A tryptophan in a loop was the most distinctive residue of the site on the target, a DUF4189 domain-containing protein from Lysobacter. It shared that surface with arginines, tyrosines and smaller polar and nonpolar side chains. The binder was an antibody Fv, made of the variable domains of a heavy chain (HC) and a light chain (LC).

Target sequence, possibly one domain of the protein: MPGYGVSGGSSGAQAAPEPNWATRWGAIAIDDGSNGGSKLGRAESLGSKGKAEKAALADCRSRGGHKCTLERSYRDQCVAVVWGDTLVSSASAVNSERASQLAMQNCSSSTTNCGVYYTGCSYPELVQ

Starting design: VH: QVQLQESGPGLVKPSQTLSLTCSFSGFPGSPDAYPLGWIRQPSGKGLEWLAYILGGYFARYNPSLKSRLTISKDTSKNQVSLKITSVTAADTAVYFCARQEDQFYAYWGQGTLVTVSS VL: DIQMTQSTSSLSASVGDRVTITCRASQRISNDLAWYQQKPGKAVKLLIYYASNLQSGVPSRFSGSGSGTDYTLTISSLQQEDFATYFCQQNYDEPLTFGQGTKLEIK

Nothing here was measured: the structures were predicted, and every binding outcome was inferred from them. Binder residues are marked HC or LC, and unmarked residues belong to the target. Numbering runs sequentially along each chain and follows no antibody scheme. In each trial, script-chosen swaps were made in the best design so far, called the template.

## Trial 1: HC Asp102 and LC Asn91

HC Asp102Thr was paired with LC Asn91Gln. The aspartate, in CDR-H3, formed a salt bridge with Arg72, lay against Ala91 and hydrogen-bonded to the backbone of Ser92. The asparagine, in CDR-L3, only grazed Arg75.

In this variant, the predicted interaction with the target was greatly weakened, and the starting design remained the template. No reliable pose emerged. Threonine is uncharged and cannot keep the salt bridge, a plausible cause, although the effects of the two swaps could not be separated.

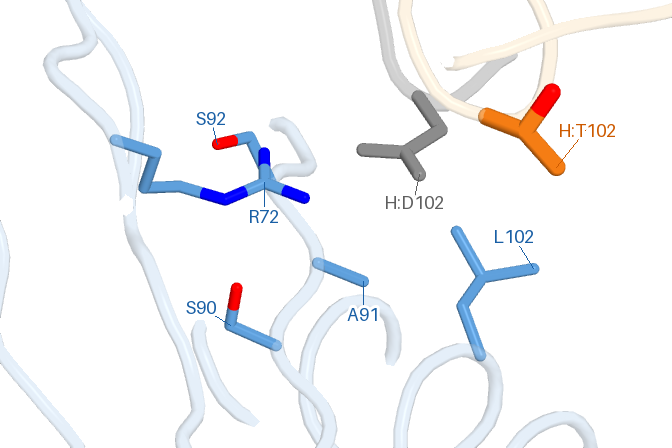
HC Asp102Thr laid onto the template's pose, with the old side chain gray, the new one orange and target residues, including Arg72, Ala91 and Ser92, blue. Only one of the repeated predictions is pictured each time, with dashes for its possible hydrogen bonds; the text counts only contacts that most of the models share.

## Trial 2: HC Tyr52 and HC Phe58

HC Tyr52Asn and HC Phe58Leu each replaced an aromatic ring in CDR-H2. The tyrosine brushed Arg75 and Asp76, while the phenylalanine rested against Trp21, Asp76 and Pro124.

Once these swaps were made, the modelled interaction was undermined, and neither was kept. The binder could not be placed with confidence. Leucine may have covered the tryptophan and proline less well than a flat ring, but the loss of the tyrosine could also have contributed.

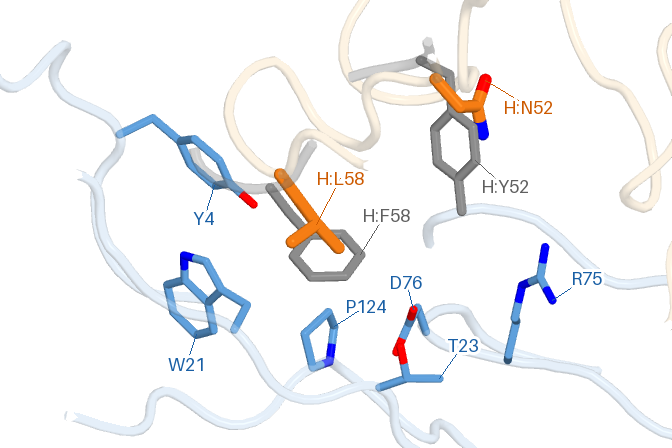
HC Phe58Leu and HC Tyr52Asn with target Trp21, Arg75, Asp76 and Pro124.

## Trial 3: HC Phe58 and HC Asp102

HC Phe58Tyr added a hydroxyl to the ring beside Trp21 and Pro124, and HC Asp102Tyr replaced the salt-bridge partner of Arg72.

Together the swaps were expected to lower affinity sharply, so the template stood. The pose was too uncertain to yield contacts. As in trial 1, a large loss accompanied removal of the aspartate, consistent with a need for its charge, though again a second swap clouded the attribution.

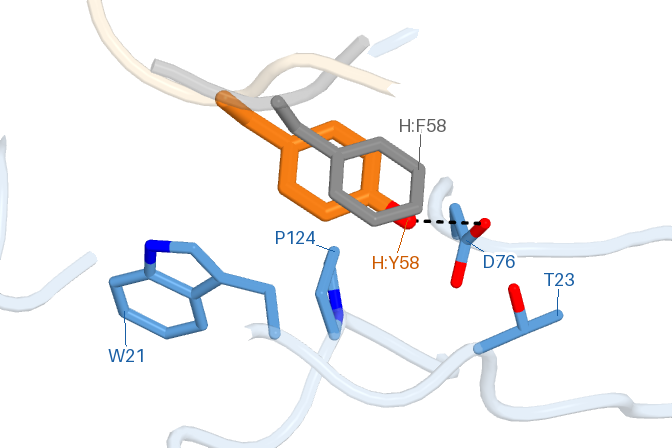
HC Phe58Tyr with target Trp21, Thr23, Asp76 and Pro124.

## Trial 4: HC Phe58

HC Phe58Tyr was next made alone, at the ring that met Trp21, Asp76 and Pro124.

In this variant, the computed interaction was weakened, and the swap was dropped. No dependable pose was obtained, but the hydroxyl may have crowded its neighbours or been costly to withdraw from water. The loss was smaller than in trial 3, implying that HC Asp102Tyr had done additional harm there.

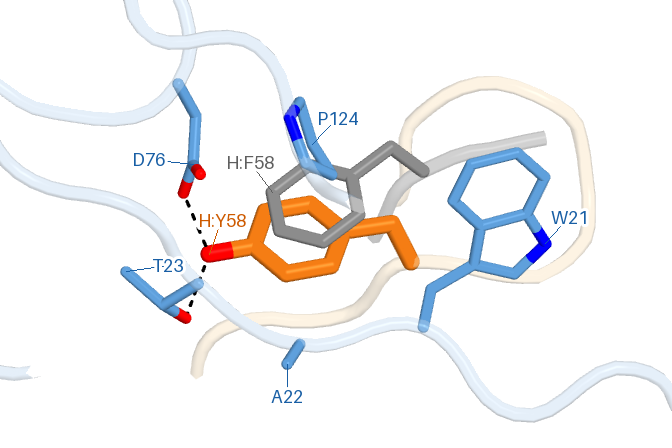
HC Phe58Tyr with target Trp21, Ala22, Thr23, Asp76 and Pro124.

## Trial 5: LC Leu96

LC Leu96Arg put a long, positively charged side chain in CDR-L3, where leucine had made marginal contact with Arg75.

Once it was made, the predicted interaction was severely undermined, and the leucine stayed. The complex had no trustworthy arrangement. The new arginine may have repelled Arg75 or competed with it for its salt-bridge partner, LC Glu94.

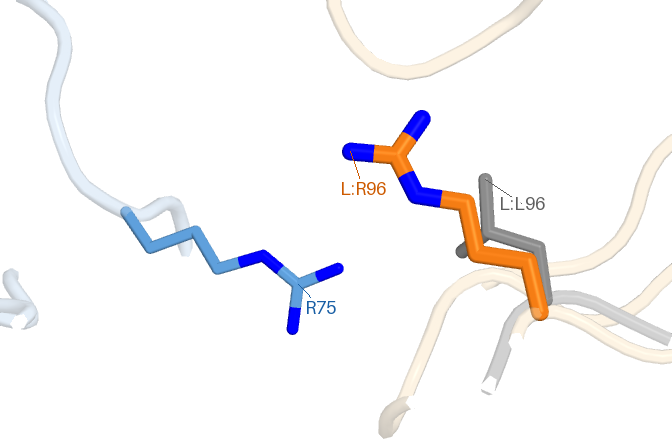
LC Leu96Arg with target Arg75.

## Trial 6: HC Phe58 and HC Glu101

HC Phe58Leu, beside Trp21, Asp76 and Pro124, was combined with HC Glu101Tyr. The glutamate, in CDR-H3, reached a target helix, forming a salt bridge with Arg98 and leaning on Leu102.

The pair was expected to lower affinity greatly and was discarded. New contacts could not be assigned. The loss exceeded that of trial 2, which shared the leucine, hinting at a role for the glutamate without isolating it. Its charge may also have eased the repulsion between Arg98 and nearby HC Arg99.

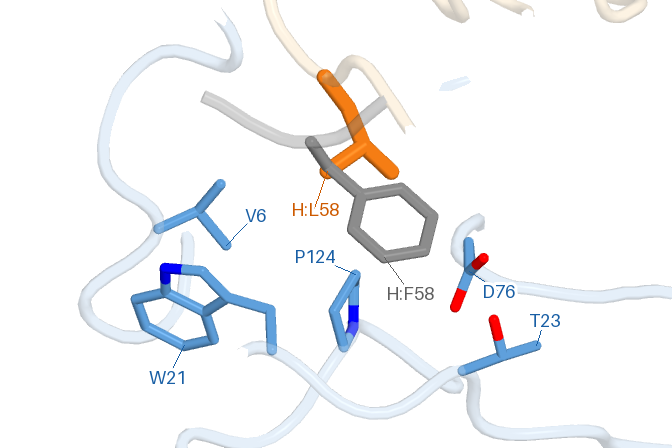
HC Phe58Leu with target Val6, Trp21, Asp76 and Pro124.

## Trial 7: HC Phe58

HC Phe58Asn exchanged the ring lying against Trp21, Asp76 and Pro124 for a small amide.

In this variant, the modelled interaction was greatly weakened, and the template was unchanged. The pose remained unresolved. Asparagine fared worse than tyrosine had alone, suggesting that the position needed a broad nonpolar surface, best supplied by phenylalanine among the residues tried.

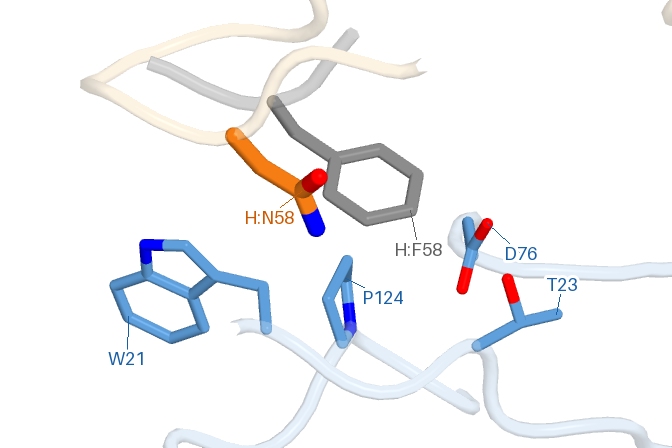
HC Phe58Asn with target Trp21, Thr23, Asp76 and Pro124.

## Trial 8: HC Gly55

HC Gly55Leu added a branched, nonpolar side chain to CDR-H2, where glycine had made no consistent contact with the target.

Once this swap was made, the predicted interaction was strengthened, and the variant became the template. The leucine settled against Val94, Tyr123 and Pro124. HC Tyr57 also gained contact with Trp21, while HC Leu54 lost its contact with Val94. The benefit probably came from burying a hydrophobic patch on the target's loops, perhaps helped by the adjustment of neighbouring binder residues.

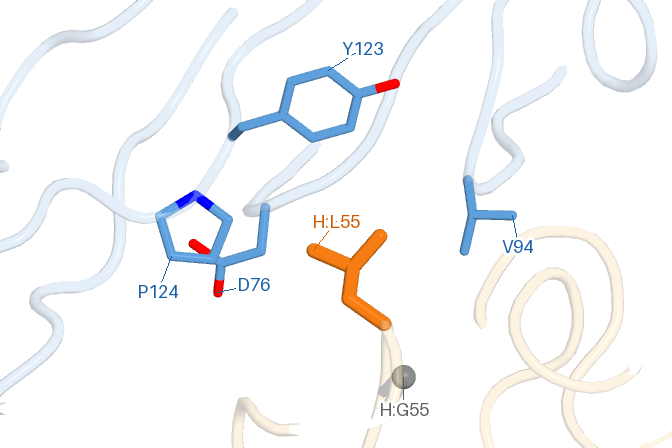
HC Gly55Leu with target Asp76, Val94, Tyr123 and Pro124.

## Trial 9: HC Ala33 and HC Gln103

HC Ala33Asp was paired with HC Gln103Asn. The alanine, in CDR-H1, skimmed Val94, and the glutamine, in CDR-H3, lay against Tyr74 and Ser92.

These swaps were expected to raise affinity, and both joined HC Leu55 in the template. HC Asp33 hydrogen-bonded to Asn95, and HC Asn103 to Gln77. Short polar side chains appeared well placed to pair with these target amides, but neither swap could be credited alone.

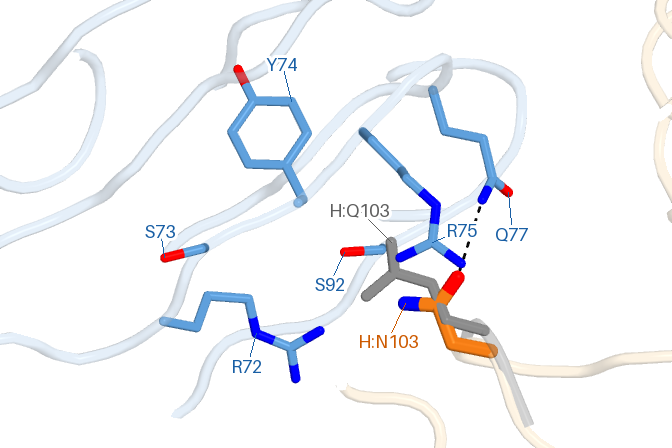
HC Gln103Asn with target Tyr74, Arg75, Gln77 and Ser92.

## Trial 10: HC Asp32 and LC Glu94

HC Asp32Gln was made with LC Glu94Asp. The CDR-H1 aspartate had only a glancing contact with Val94, whereas the CDR-L3 glutamate formed a salt bridge with Arg75.

In this variant, the computed interaction was weakened, and neither swap was carried forward. LC Asp94 retained the salt bridge, HC Gln32 had no stable partner on the target, and HC Arg60 came close to Arg75. That approach of like charges, or the change in CDR-H1, might have accounted for the loss.

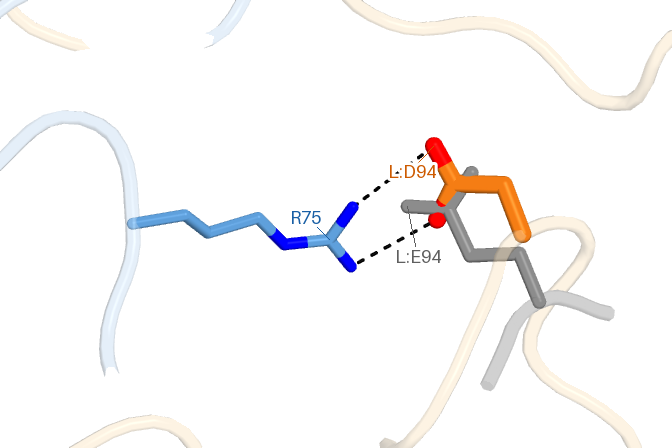
LC Glu94Asp with target Arg75.

## Trial 11: HC Asn103

HC Asn103Met replaced the amide hydrogen-bonded to Gln77 with a longer, nonpolar side chain.

Once it was made, the modelled interaction was undermined, and the asparagine was retained. The methionine lay against Arg75 and HC Asp102 gained a hydrogen bond to Ser92, but the bond to Gln77 was gone. The new contacts apparently did not make up for that polar pairing.

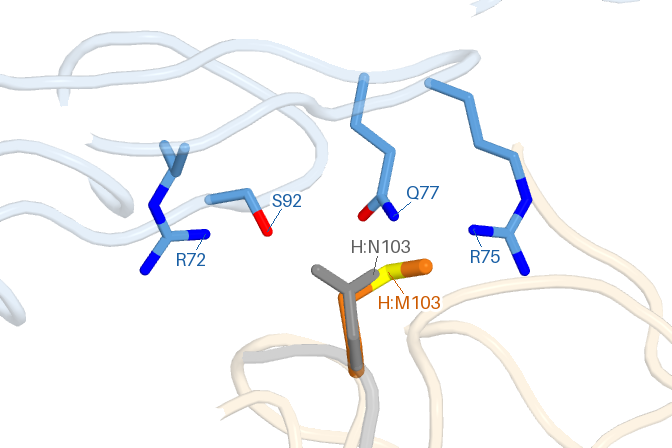
HC Asn103Met with target Arg72, Arg75, Gln77 and Ser92.

## Trial 12: HC Asp32

HC Asp32Gln was made alone, lengthening and neutralizing the side chain that grazed Val94.

The swap was expected to lower affinity and was not adopted. The glutamine again made no lasting contact with the target. This swap could therefore have sufficed for the loss in trial 10, leaving the effect of LC Glu94Asp uncertain. The contacts did little to explain the result; the aspartate may have helped to shape its loop.

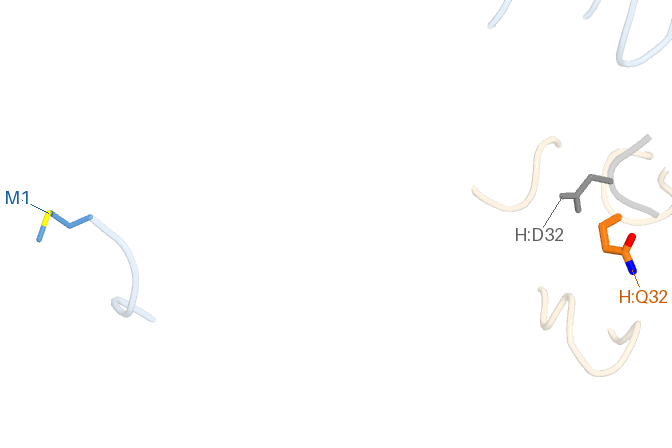
HC Asp32Gln with target Met1.

## Trial 13: HC Asp32 and LC Asp32

HC Asp32Tyr and LC Asp32Trp put aromatic rings in CDR-H1 and CDR-L1. The aspartates had lightly touched Val94 and Lys49, respectively.

In this variant, the predicted interaction was greatly weakened, and the template was kept. No credible pose was found. Added bulk, or the removal of negative charge facing a site rich in basic residues, could have been responsible, and neither swap was tested alone.

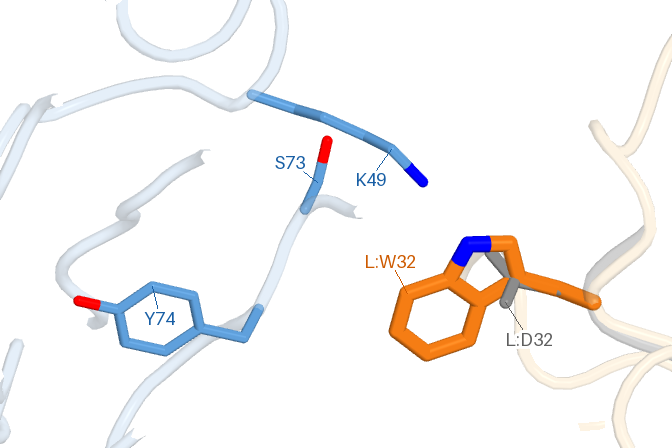
LC Asp32Trp laid onto the template's pose, with target Lys49, Ser73 and Tyr74.

## Trial 14: HC Tyr57

HC Tyr57Gly removed the CDR-H2 side chain that rested against Tyr4 and Trp21.

Once this swap was made, the computed interaction was severely undermined, and the tyrosine stayed. The glycine had no persistent target contact, and a new hydrogen bond from HC Asn103 to Ser92 did not compensate. Lost aromatic packing was the likely cause, possibly compounded by a more flexible loop.

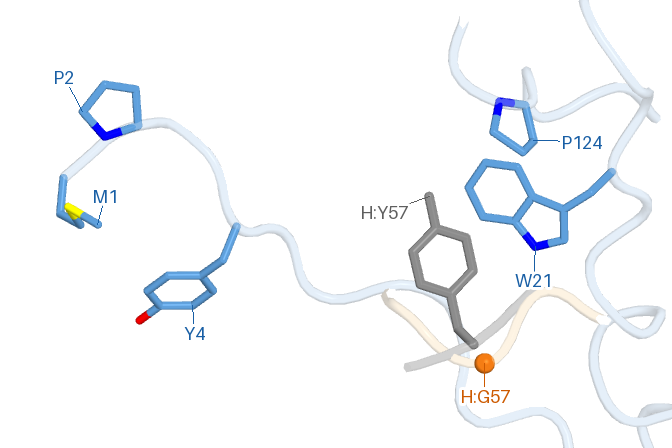
HC Tyr57Gly with target Met1, Pro2, Tyr4, Trp21 and Pro124.

## The resulting design

The best design overall came from trial 9 and carried HC Ala33Asp, HC Gly55Leu and HC Gln103Asn. Its predicted binding was far better than that of the starting design, and its interface was modelled with moderate confidence.

Final design: VH: QVQLQESGPGLVKPSQTLSLTCSFSGFPGSPDDYPLGWIRQPSGKGLEWLAYILLGYFARYNPSLKSRLTISKDTSKNQVSLKITSVTAADTAVYFCARQEDNFYAYWGQGTLVTVSS VL: DIQMTQSTSSLSASVGDRVTITCRASQRISNDLAWYQQKPGKAVKLLIYYASNLQSGVPSRFSGSGSGTDYTLTISSLQQEDFATYFCQQNYDEPLTFGQGTKLEIK

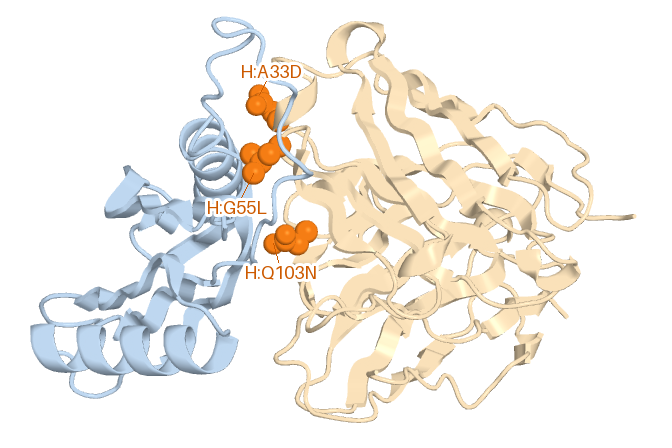
The whole final complex, with the target pale blue, the binder pale orange and the side chains that differ from the start as orange spheres.

## What the predictions favored

The predictions favored large, mostly nonpolar side chains in CDR-H2: HC Leu55 against Tyr123 and Pro124, HC Tyr57 against Tyr4 and Trp21, and HC Phe58 against Trp21, Asp76 and Pro124. Opposite the arginines, the preferred design held acids, pairing HC Asp102 with Arg72, HC Glu101 with Arg98 and LC Glu94 with Arg75; the evidence was firmest for HC Asp102. Short hydrogen-bonding side chains suited the target's amides, with HC Asp33 at Asn95 and HC Asn103 at Gln77. LC Tyr50 and LC Tyr92 engaged Arg72 and Lys49, respectively, but were never varied.

The predictions argued against removing the ring of HC Tyr57 or HC Phe58, adding a hydroxyl to the latter, placing arginine beside Arg75, or exchanging HC Asn103 for methionine. They also favored keeping the binder's acids around this site: every variant that replaced one with a neutral residue fared worse, even at the peripheral HC Asp32.